Substitutions in a minibinder against the thioesterase YigI

The target is the medium/long-chain acyl-CoA thioesterase YigI from Alphaproteobacteria.

Target sequence: MIKTHGDYKQRLHDSFYKQGLMQTLNCKLGEVSAGKVEAIMPFDDKFTQQHGYFHGGITGVMADNAAGYAAFTLFEEDDSVVTAEYKINLLAPAQGETIIARAEVIKSGRTLSVVKSDVYTRLNGQEKHVATGLFSIMRLIGAAKKEI

Starting minibinder sequence: VDFDREDLEELEVRFPEDIEELRRAMERAGKSPEEIREALAATRQFIARFMARLRRAVREEERAARQ

Predicted structure:
């Protein structure tokens, strides 16, 4: 029932940590399984909005990155992904010690995946749901393969 | 996109569930009834436009597959 290919977890790990933005944000992978990705970022006052919460743009980046990689888990090793469009609903201020995105593929076709991505903040062991979004992720067949 | 008609039907069942989940999440977050109505309307509109594009893509893939 396996919609994964080869060592998709290692491929995802390698791709995720090549991103300069994730390195800058100190964002790390959490749980990864077929069609599901968790990304976790610690609080850092360099990335806050004017009231000291995580900037709303950070919430969006977390949701989008998790969504793209959730779809990525279901594609072949030479494939890449790009976000085509999304709608995000901000539910609450992003206050906490960490911000966590959890994405799950709703349906994946050959070139298009529909992904739900939810963002939480965690403070003192308690999670608050701060955003939810629906993402359209496109598979770029063969785009990760080096030109030769 | 390589979805078929059954996939579209599954999404048509699934998206109302996502809308209901959004409503409940906004209620838990203490959003006003007006904020909730506006967010649900905007999200339904997004889904409708998305589904329209998806249905068109499925028809195009079905046509291409007949060659």
């Amino acid at each position: 029932m396996i919609k994964t290919h080869g060592d998709y977890k290692q491929r995802l790990h390698d791709s995720f940590y090549k991103q300069g933005l994730m390195q800058t944000l100190n964002c790390k992978l959490g749980e990864v399984s077929a069609g599901k990705v968790e990304a976790i970022m610690p609080f850092d006052d360099k990335f806050t909005q004017q009231h000291g919460y995580f900037h709303g743009g950070i919430t969006g980046v977390m949701a989008d990155n998790a969504a793209g990689y959730a779809a990525f888990t279901l594609f072949e090793e030479d494939d890449s992904v790009v976000t085509a469009e999304y709608k995000i609903n901000l539910l609450a201020p992003a206050q906490g010690e960490t911000i966590i995105a959890r994405a799950e593929v709703i349906k994946s076709g050959r070139t298009l995946s529909v992904v739900k991505s939810d963002v939480y903040t965690r403070l003192n062991g308690q999670e608050k749901h701060v955003a939810t979004g629906l993402f359209s992720i496109m598979r770029l067949i063969g785009a990760a393969k080096k030109e030769i | 996109v390589d979805f078929d008609r059954e996939d579209l039907e599954e999404l048509e069942v699934r998206f109302p569930e996502d809308i209901e989940e959004l409503r409940r999440a906004m209620e838990r977050a203490g959003k006003s009834p007006e904020e909730i109505r506006e967010a649900l309307a905007a999200t339904r509109q997004f889904i409708a436009r998305f589904m329209a594009r998806l249905r068109r893509a499925v028809r195009e893939e079905e046509r291409a597959a007949r060659q």

All structures here are computed, so every effect on binding is a prediction rather than a measurement.

The first variant is F46W, in the binder's second helix, where phenylalanine rests against target strand residues E85, Y86 and K87. The substitution is predicted to boost binding. Tryptophan keeps those contacts and also reaches target L134, although binder D2 lets go of target R110. The larger ring probably covers more of the sheet. This variant becomes the parent sequence, the design on which new variants are built and against which they are judged.

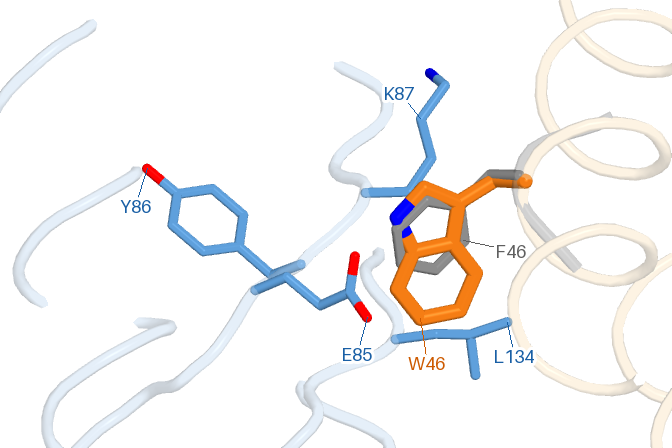
F46W beside target E85, Y86, K87 and L134, with the old side chain in gray, the new one in orange and target residues in blue. Throughout, dashed lines are the polar contacts of just the one model drawn; the text goes by what most predictions agree on, which may be fewer bonds.

In the first helix, D18Y replaces an aspartate that only grazes target I106, K116 and L134. The model predicts a boost in binding, and Y18 joins the parent sequence. The tyrosine lies against target K116 and L134 and hydrogen-bonds to T132 and the backbone of G133. It seems to span a gap that aspartate is too short to fill.

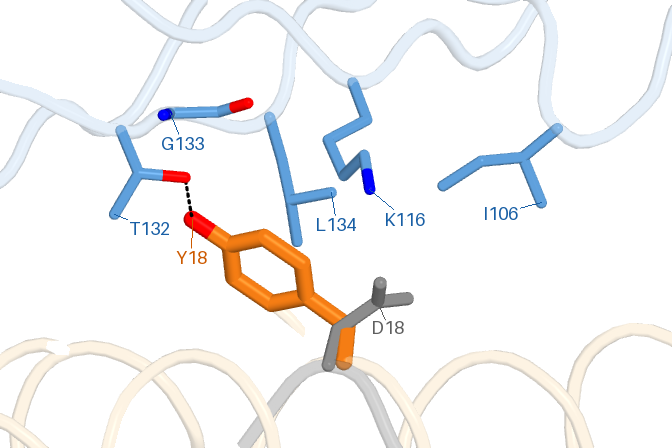
D18Y with target I106, K116, T132, G133 and L134.

R14L removes a first-helix arginine that touches target I106 and hydrogen-bonds to its backbone. Predicted binding is essentially unchanged, so R14 stays. Leucine still touches I106, which suggests that the hydrogen bond adds little.

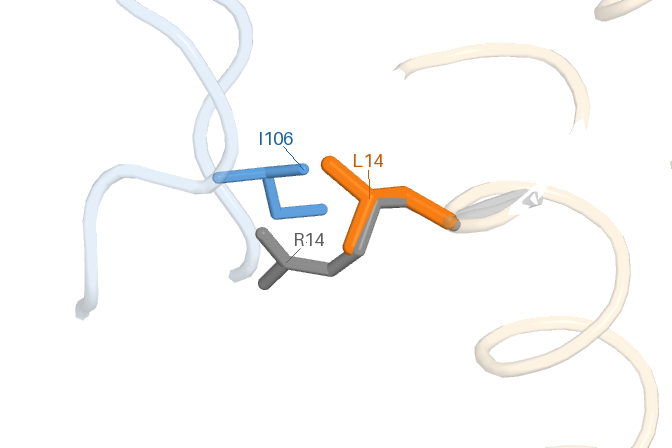
R14L next to target I106.

T43E puts a negative charge in the second helix, where threonine hydrogen-bonds to target N89. It is predicted to diminish binding and is dropped. Glutamate still bonds to N89 and adds a salt bridge to target K87, but binder Y18 loses its bond to target T132, and binder F50 loses contact with target L112. Accommodating the longer side chain may shift the binder at a cost the salt bridge cannot repay.

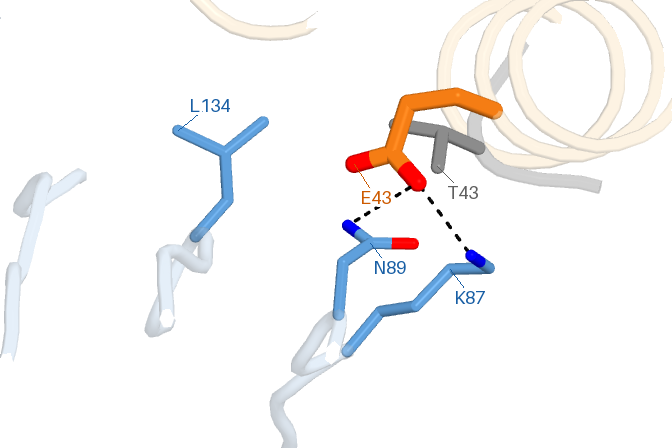
T43E with target K87, N89 and L134.

L11W enlarges a first-helix leucine that sits against target K107. This is predicted to diminish binding sharply, and L11 is kept. Tryptophan contacts target K107, L112 and V114 and bonds to the K107 backbone, while binder F3 comes away from target K107 and G109. The bulky ring probably wins its contacts by crowding out its neighbor.

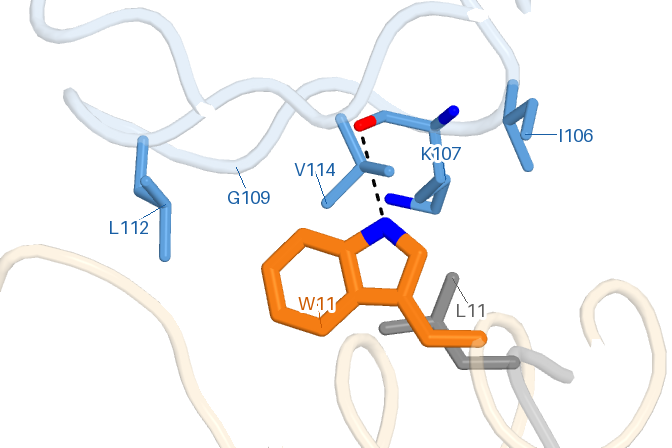
L11W among target I106, K107, G109, L112 and V114.

In the binder's N-terminal loop, D2G removes an aspartate that touches and hydrogen-bonds to target loop residues R110 and T111. The change is predicted to boost binding, and G2 enters the parent sequence. Glycine itself makes little contact, but binder V1 now forms backbone hydrogen bonds with target R110 and T111. Glycine's flexibility may let the two main chains pair.

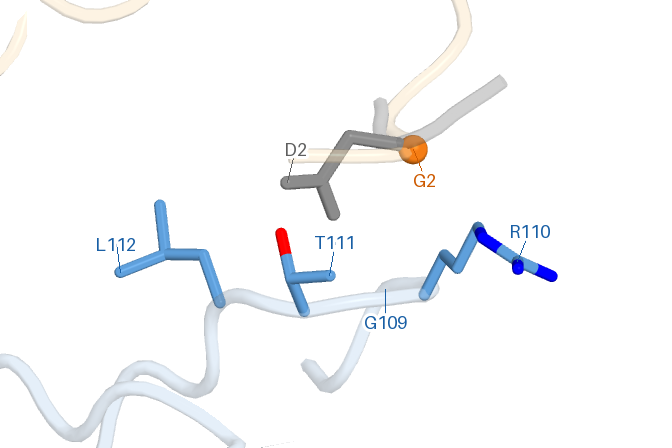
D2G beside target G109, R110, T111 and L112.

E21D shortens a first-helix glutamate that forms a salt bridge with target K116. Modeled binding holds steady, and E21 remains. Aspartate makes the same bridge, so either length appears to serve.

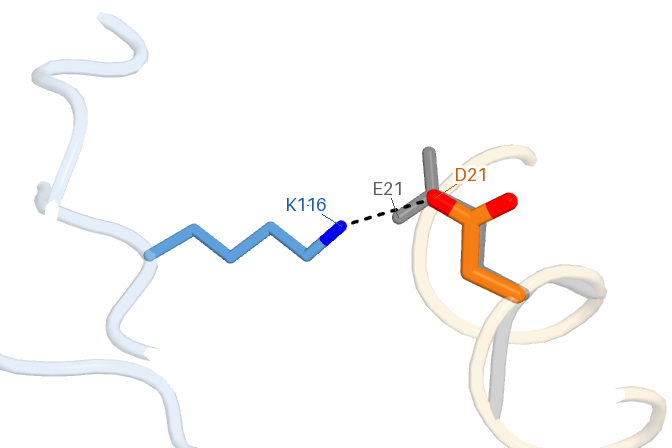
E21D with target K116.

E10Q neutralizes another first-helix glutamate, which lies against target K107 and pairs with its charge. The prediction is about the same, leaving the parent sequence as it is. Glutamine hydrogen-bonds to K107, and binder D7 already supplies a salt bridge there, which may make this charge dispensable.

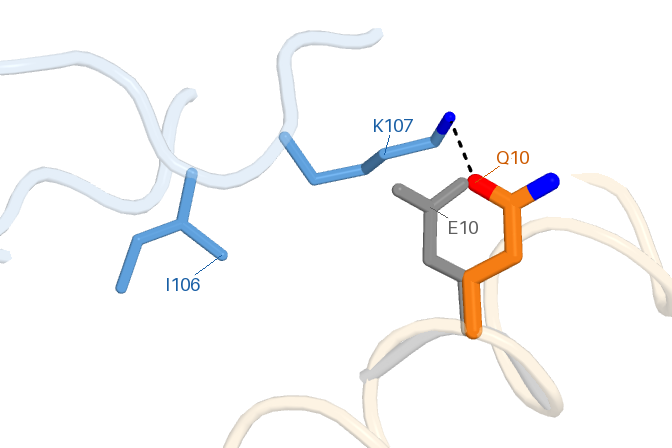
E10Q near target I106 and K107.

K31E reverses a charge in the loop between the binder's helices, where lysine leans on target L91 and hydrogen-bonds to its backbone. The reversal is predicted to diminish binding and is not kept. Glutamate hardly reaches target L90 or L91, and binder A29 also loses L91. A likely cause is that glutamate cannot donate a hydrogen bond to a backbone carbonyl.

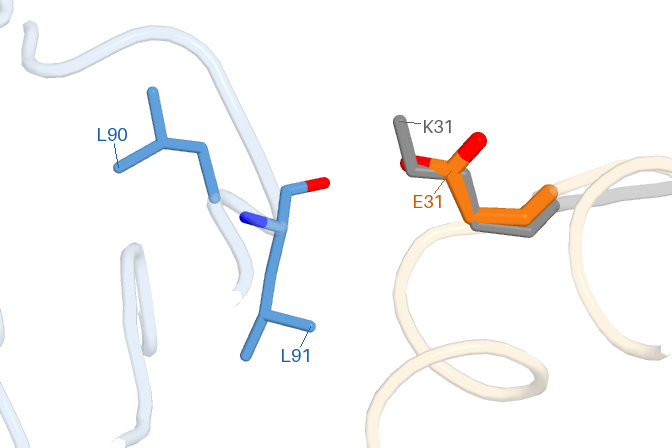
K31E beside target L90 and L91.

E21F trades the salt bridge to target K116 for an aromatic ring. No appreciable change in binding is predicted, and the parent sequence keeps E21. Phenylalanine spreads over target K116, D118, H129 and T132, perhaps just offsetting the lost charge pair.

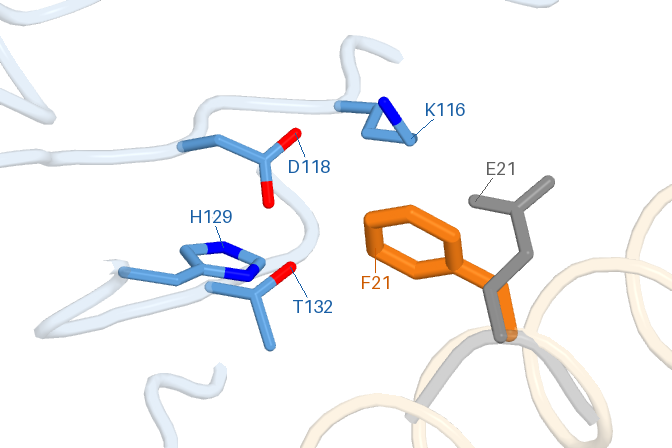
E21F with target K116, D118, H129 and T132.

K31H returns to the loop lysine that holds target L91. Predicted binding stays level, and K31 is retained. Histidine gives up the packing but preserves the hydrogen bond to the L91 backbone. Together with K31E, this suggests that a donor matters more here than lysine's long chain.

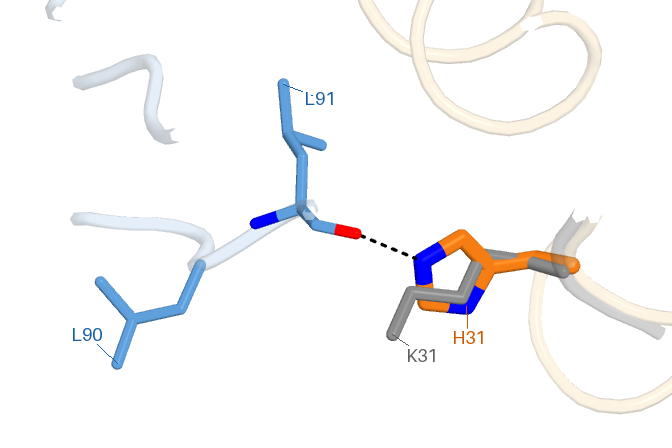
K31H beside target L90 and L91.

W46N puts a small polar residue in place of the tryptophan covering target E85, Y86, K87 and L134. The model predicts diminished binding, so W46 stays. Asparagine touches only K87, supporting the idea that this position rewards broad coverage.

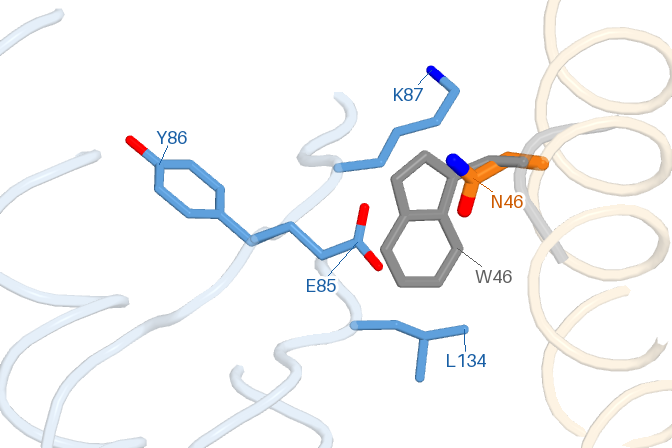
W46N with target E85, Y86, K87 and L134.

F50Y adds a hydroxyl to a second-helix ring that contacts target L112 and V114. The predicted effect is neutral, and the substitution is not carried forward. Tyrosine keeps V114, meets target E85 and hydrogen-bonds to target S136, but it leaves L112, apparently an even exchange.

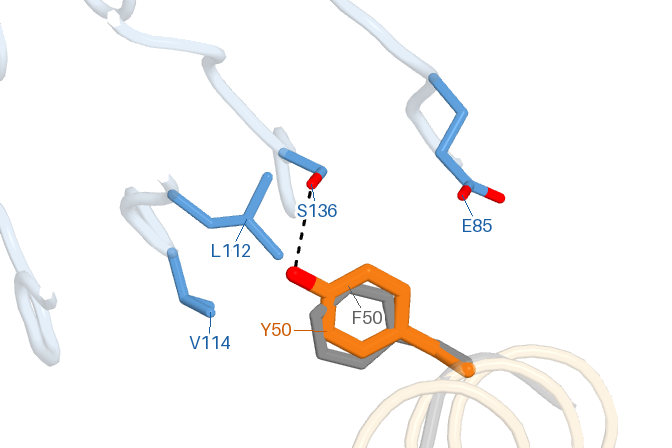
F50Y among target E85, L112, V114 and S136.

F50L instead shrinks the side chain resting on target L112 and V114. Again predicted binding barely moves, and F50 remains. Leucine only brushes target E85, V114 and S136. The contacts do not explain why losing this packing costs so little.

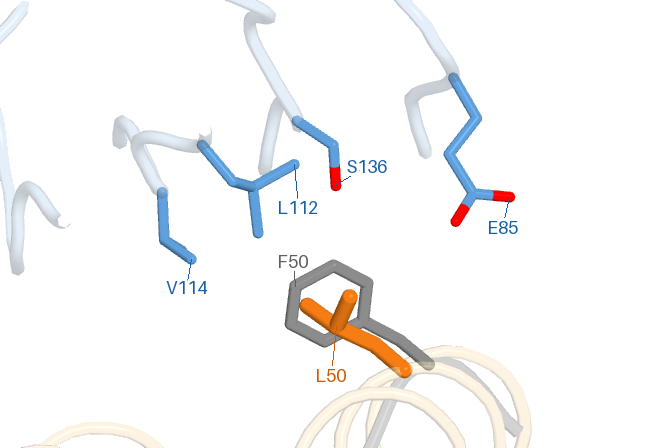
F50L among target E85, L112, V114 and S136.

F3A strips the ring from an N-terminal loop residue nestled against target K107, S108, G109 and L112. Predicted binding is greatly diminished, and the variant is discarded. Alanine makes no lasting contact, and binder V1 loses its backbone pairing with target R110 and T111 and its contact with L112, though binder G2 gains a bond to R110. The ring likely anchors the whole terminal segment.

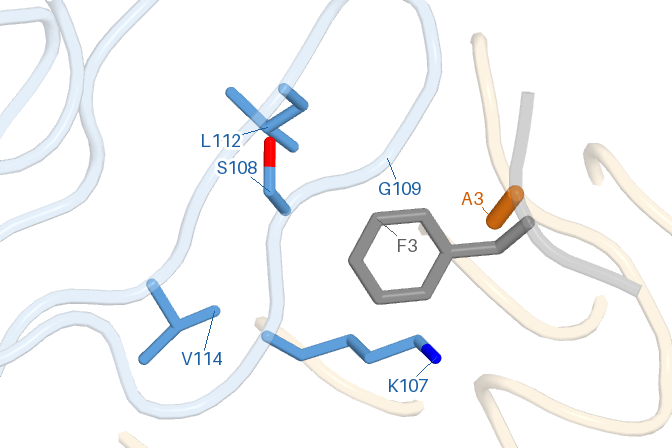
F3A with target K107, S108, G109, L112 and V114.

E10D shortens the glutamate paired with target K107. Binding is predicted to be much as before, so E10 stays. Aspartate preserves both the packing and the salt bridge, which probably accounts for the tie.

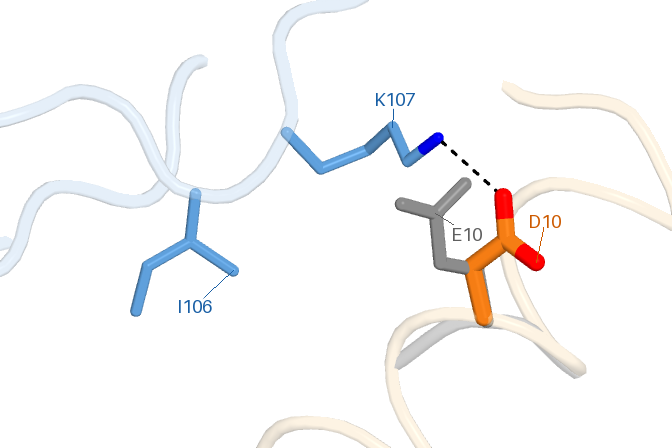
E10D near target I106 and K107.

E10M replaces that same charged partner of target K107 with a nonpolar one. This too leaves predicted binding about the same and is not adopted. Methionine lies along target I106 and K107 without a salt bridge. Since acidic, amide and nonpolar side chains fare alike, position 10 seems permissive.

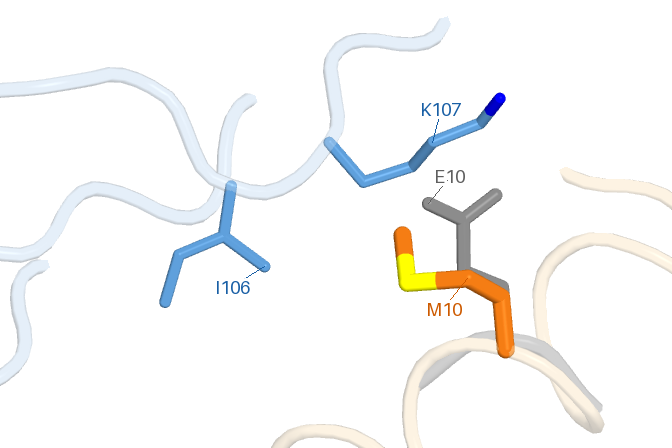
E10M near target I106 and K107.

L11Y introduces a ring where leucine now touches target K107 and V114. It is predicted to diminish binding severely, and L11 is retained. Tyrosine contacts target I106, K107 and V114 and bonds to the K107 backbone. However, binder F3 loses K107, and binder V1 loses its bond to target R110 and its contact with L112. As with tryptophan, extra bulk appears to dislodge the N-terminal loop.

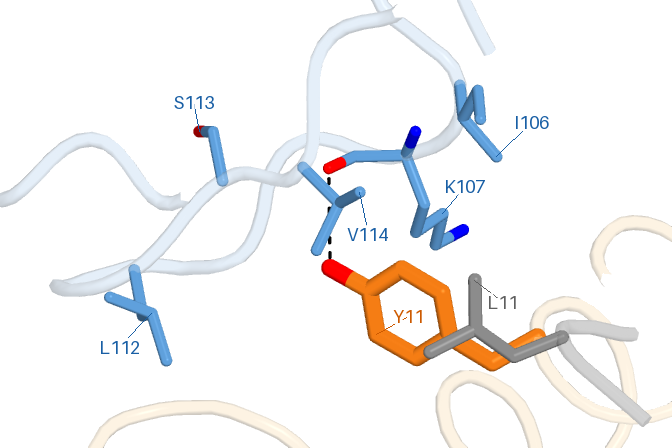
L11Y among target I106, K107, L112, S113 and V114.

The best design overall is F46W+D18Y+D2G, a combination predicted to boost binding greatly over the starting minibinder.

Its sequence: VGFDREDLEELEVRFPEYIEELRRAMERAGKSPEEIREALAATRQWIARFMARLRRAVREEERAARQ

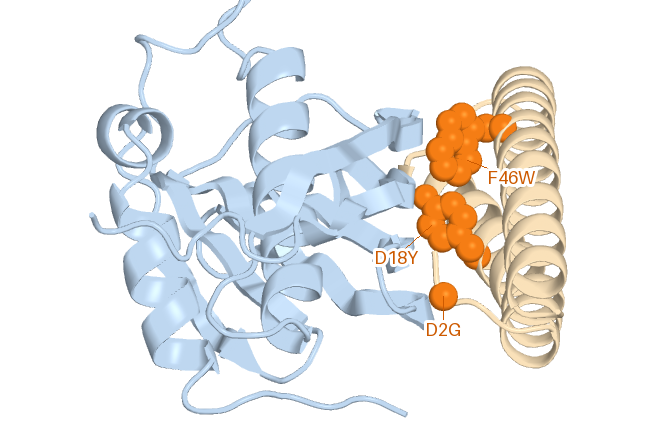
The final complex, with the target in pale blue, the binder in pale orange and the side chains that differ from the start as orange spheres.

Against this target, the predictions favor large aromatics where there is open sheet to cover: tryptophan at binder position 46, over target E85 to K87 and L134, and tyrosine at 18, reaching target T132 and G133. At the N-terminus they favor phenylalanine at 3 and glycine at 2, with binder V1 paired to the backbone of target R110 and T111. Position 11 does best with the compact leucine, and position 31 with a hydrogen-bond donor for the backbone of target L91. Binder positions 10, 14, 21 and 50 tolerate the substitutions tried, without gain.

The predictions disfavor bulky rings at 11, small side chains at 3 or 46, and glutamate at 31 or 43. They also suggest checking the neighbors of any substitution, since a new contact can come at the expense of more valuable ones nearby.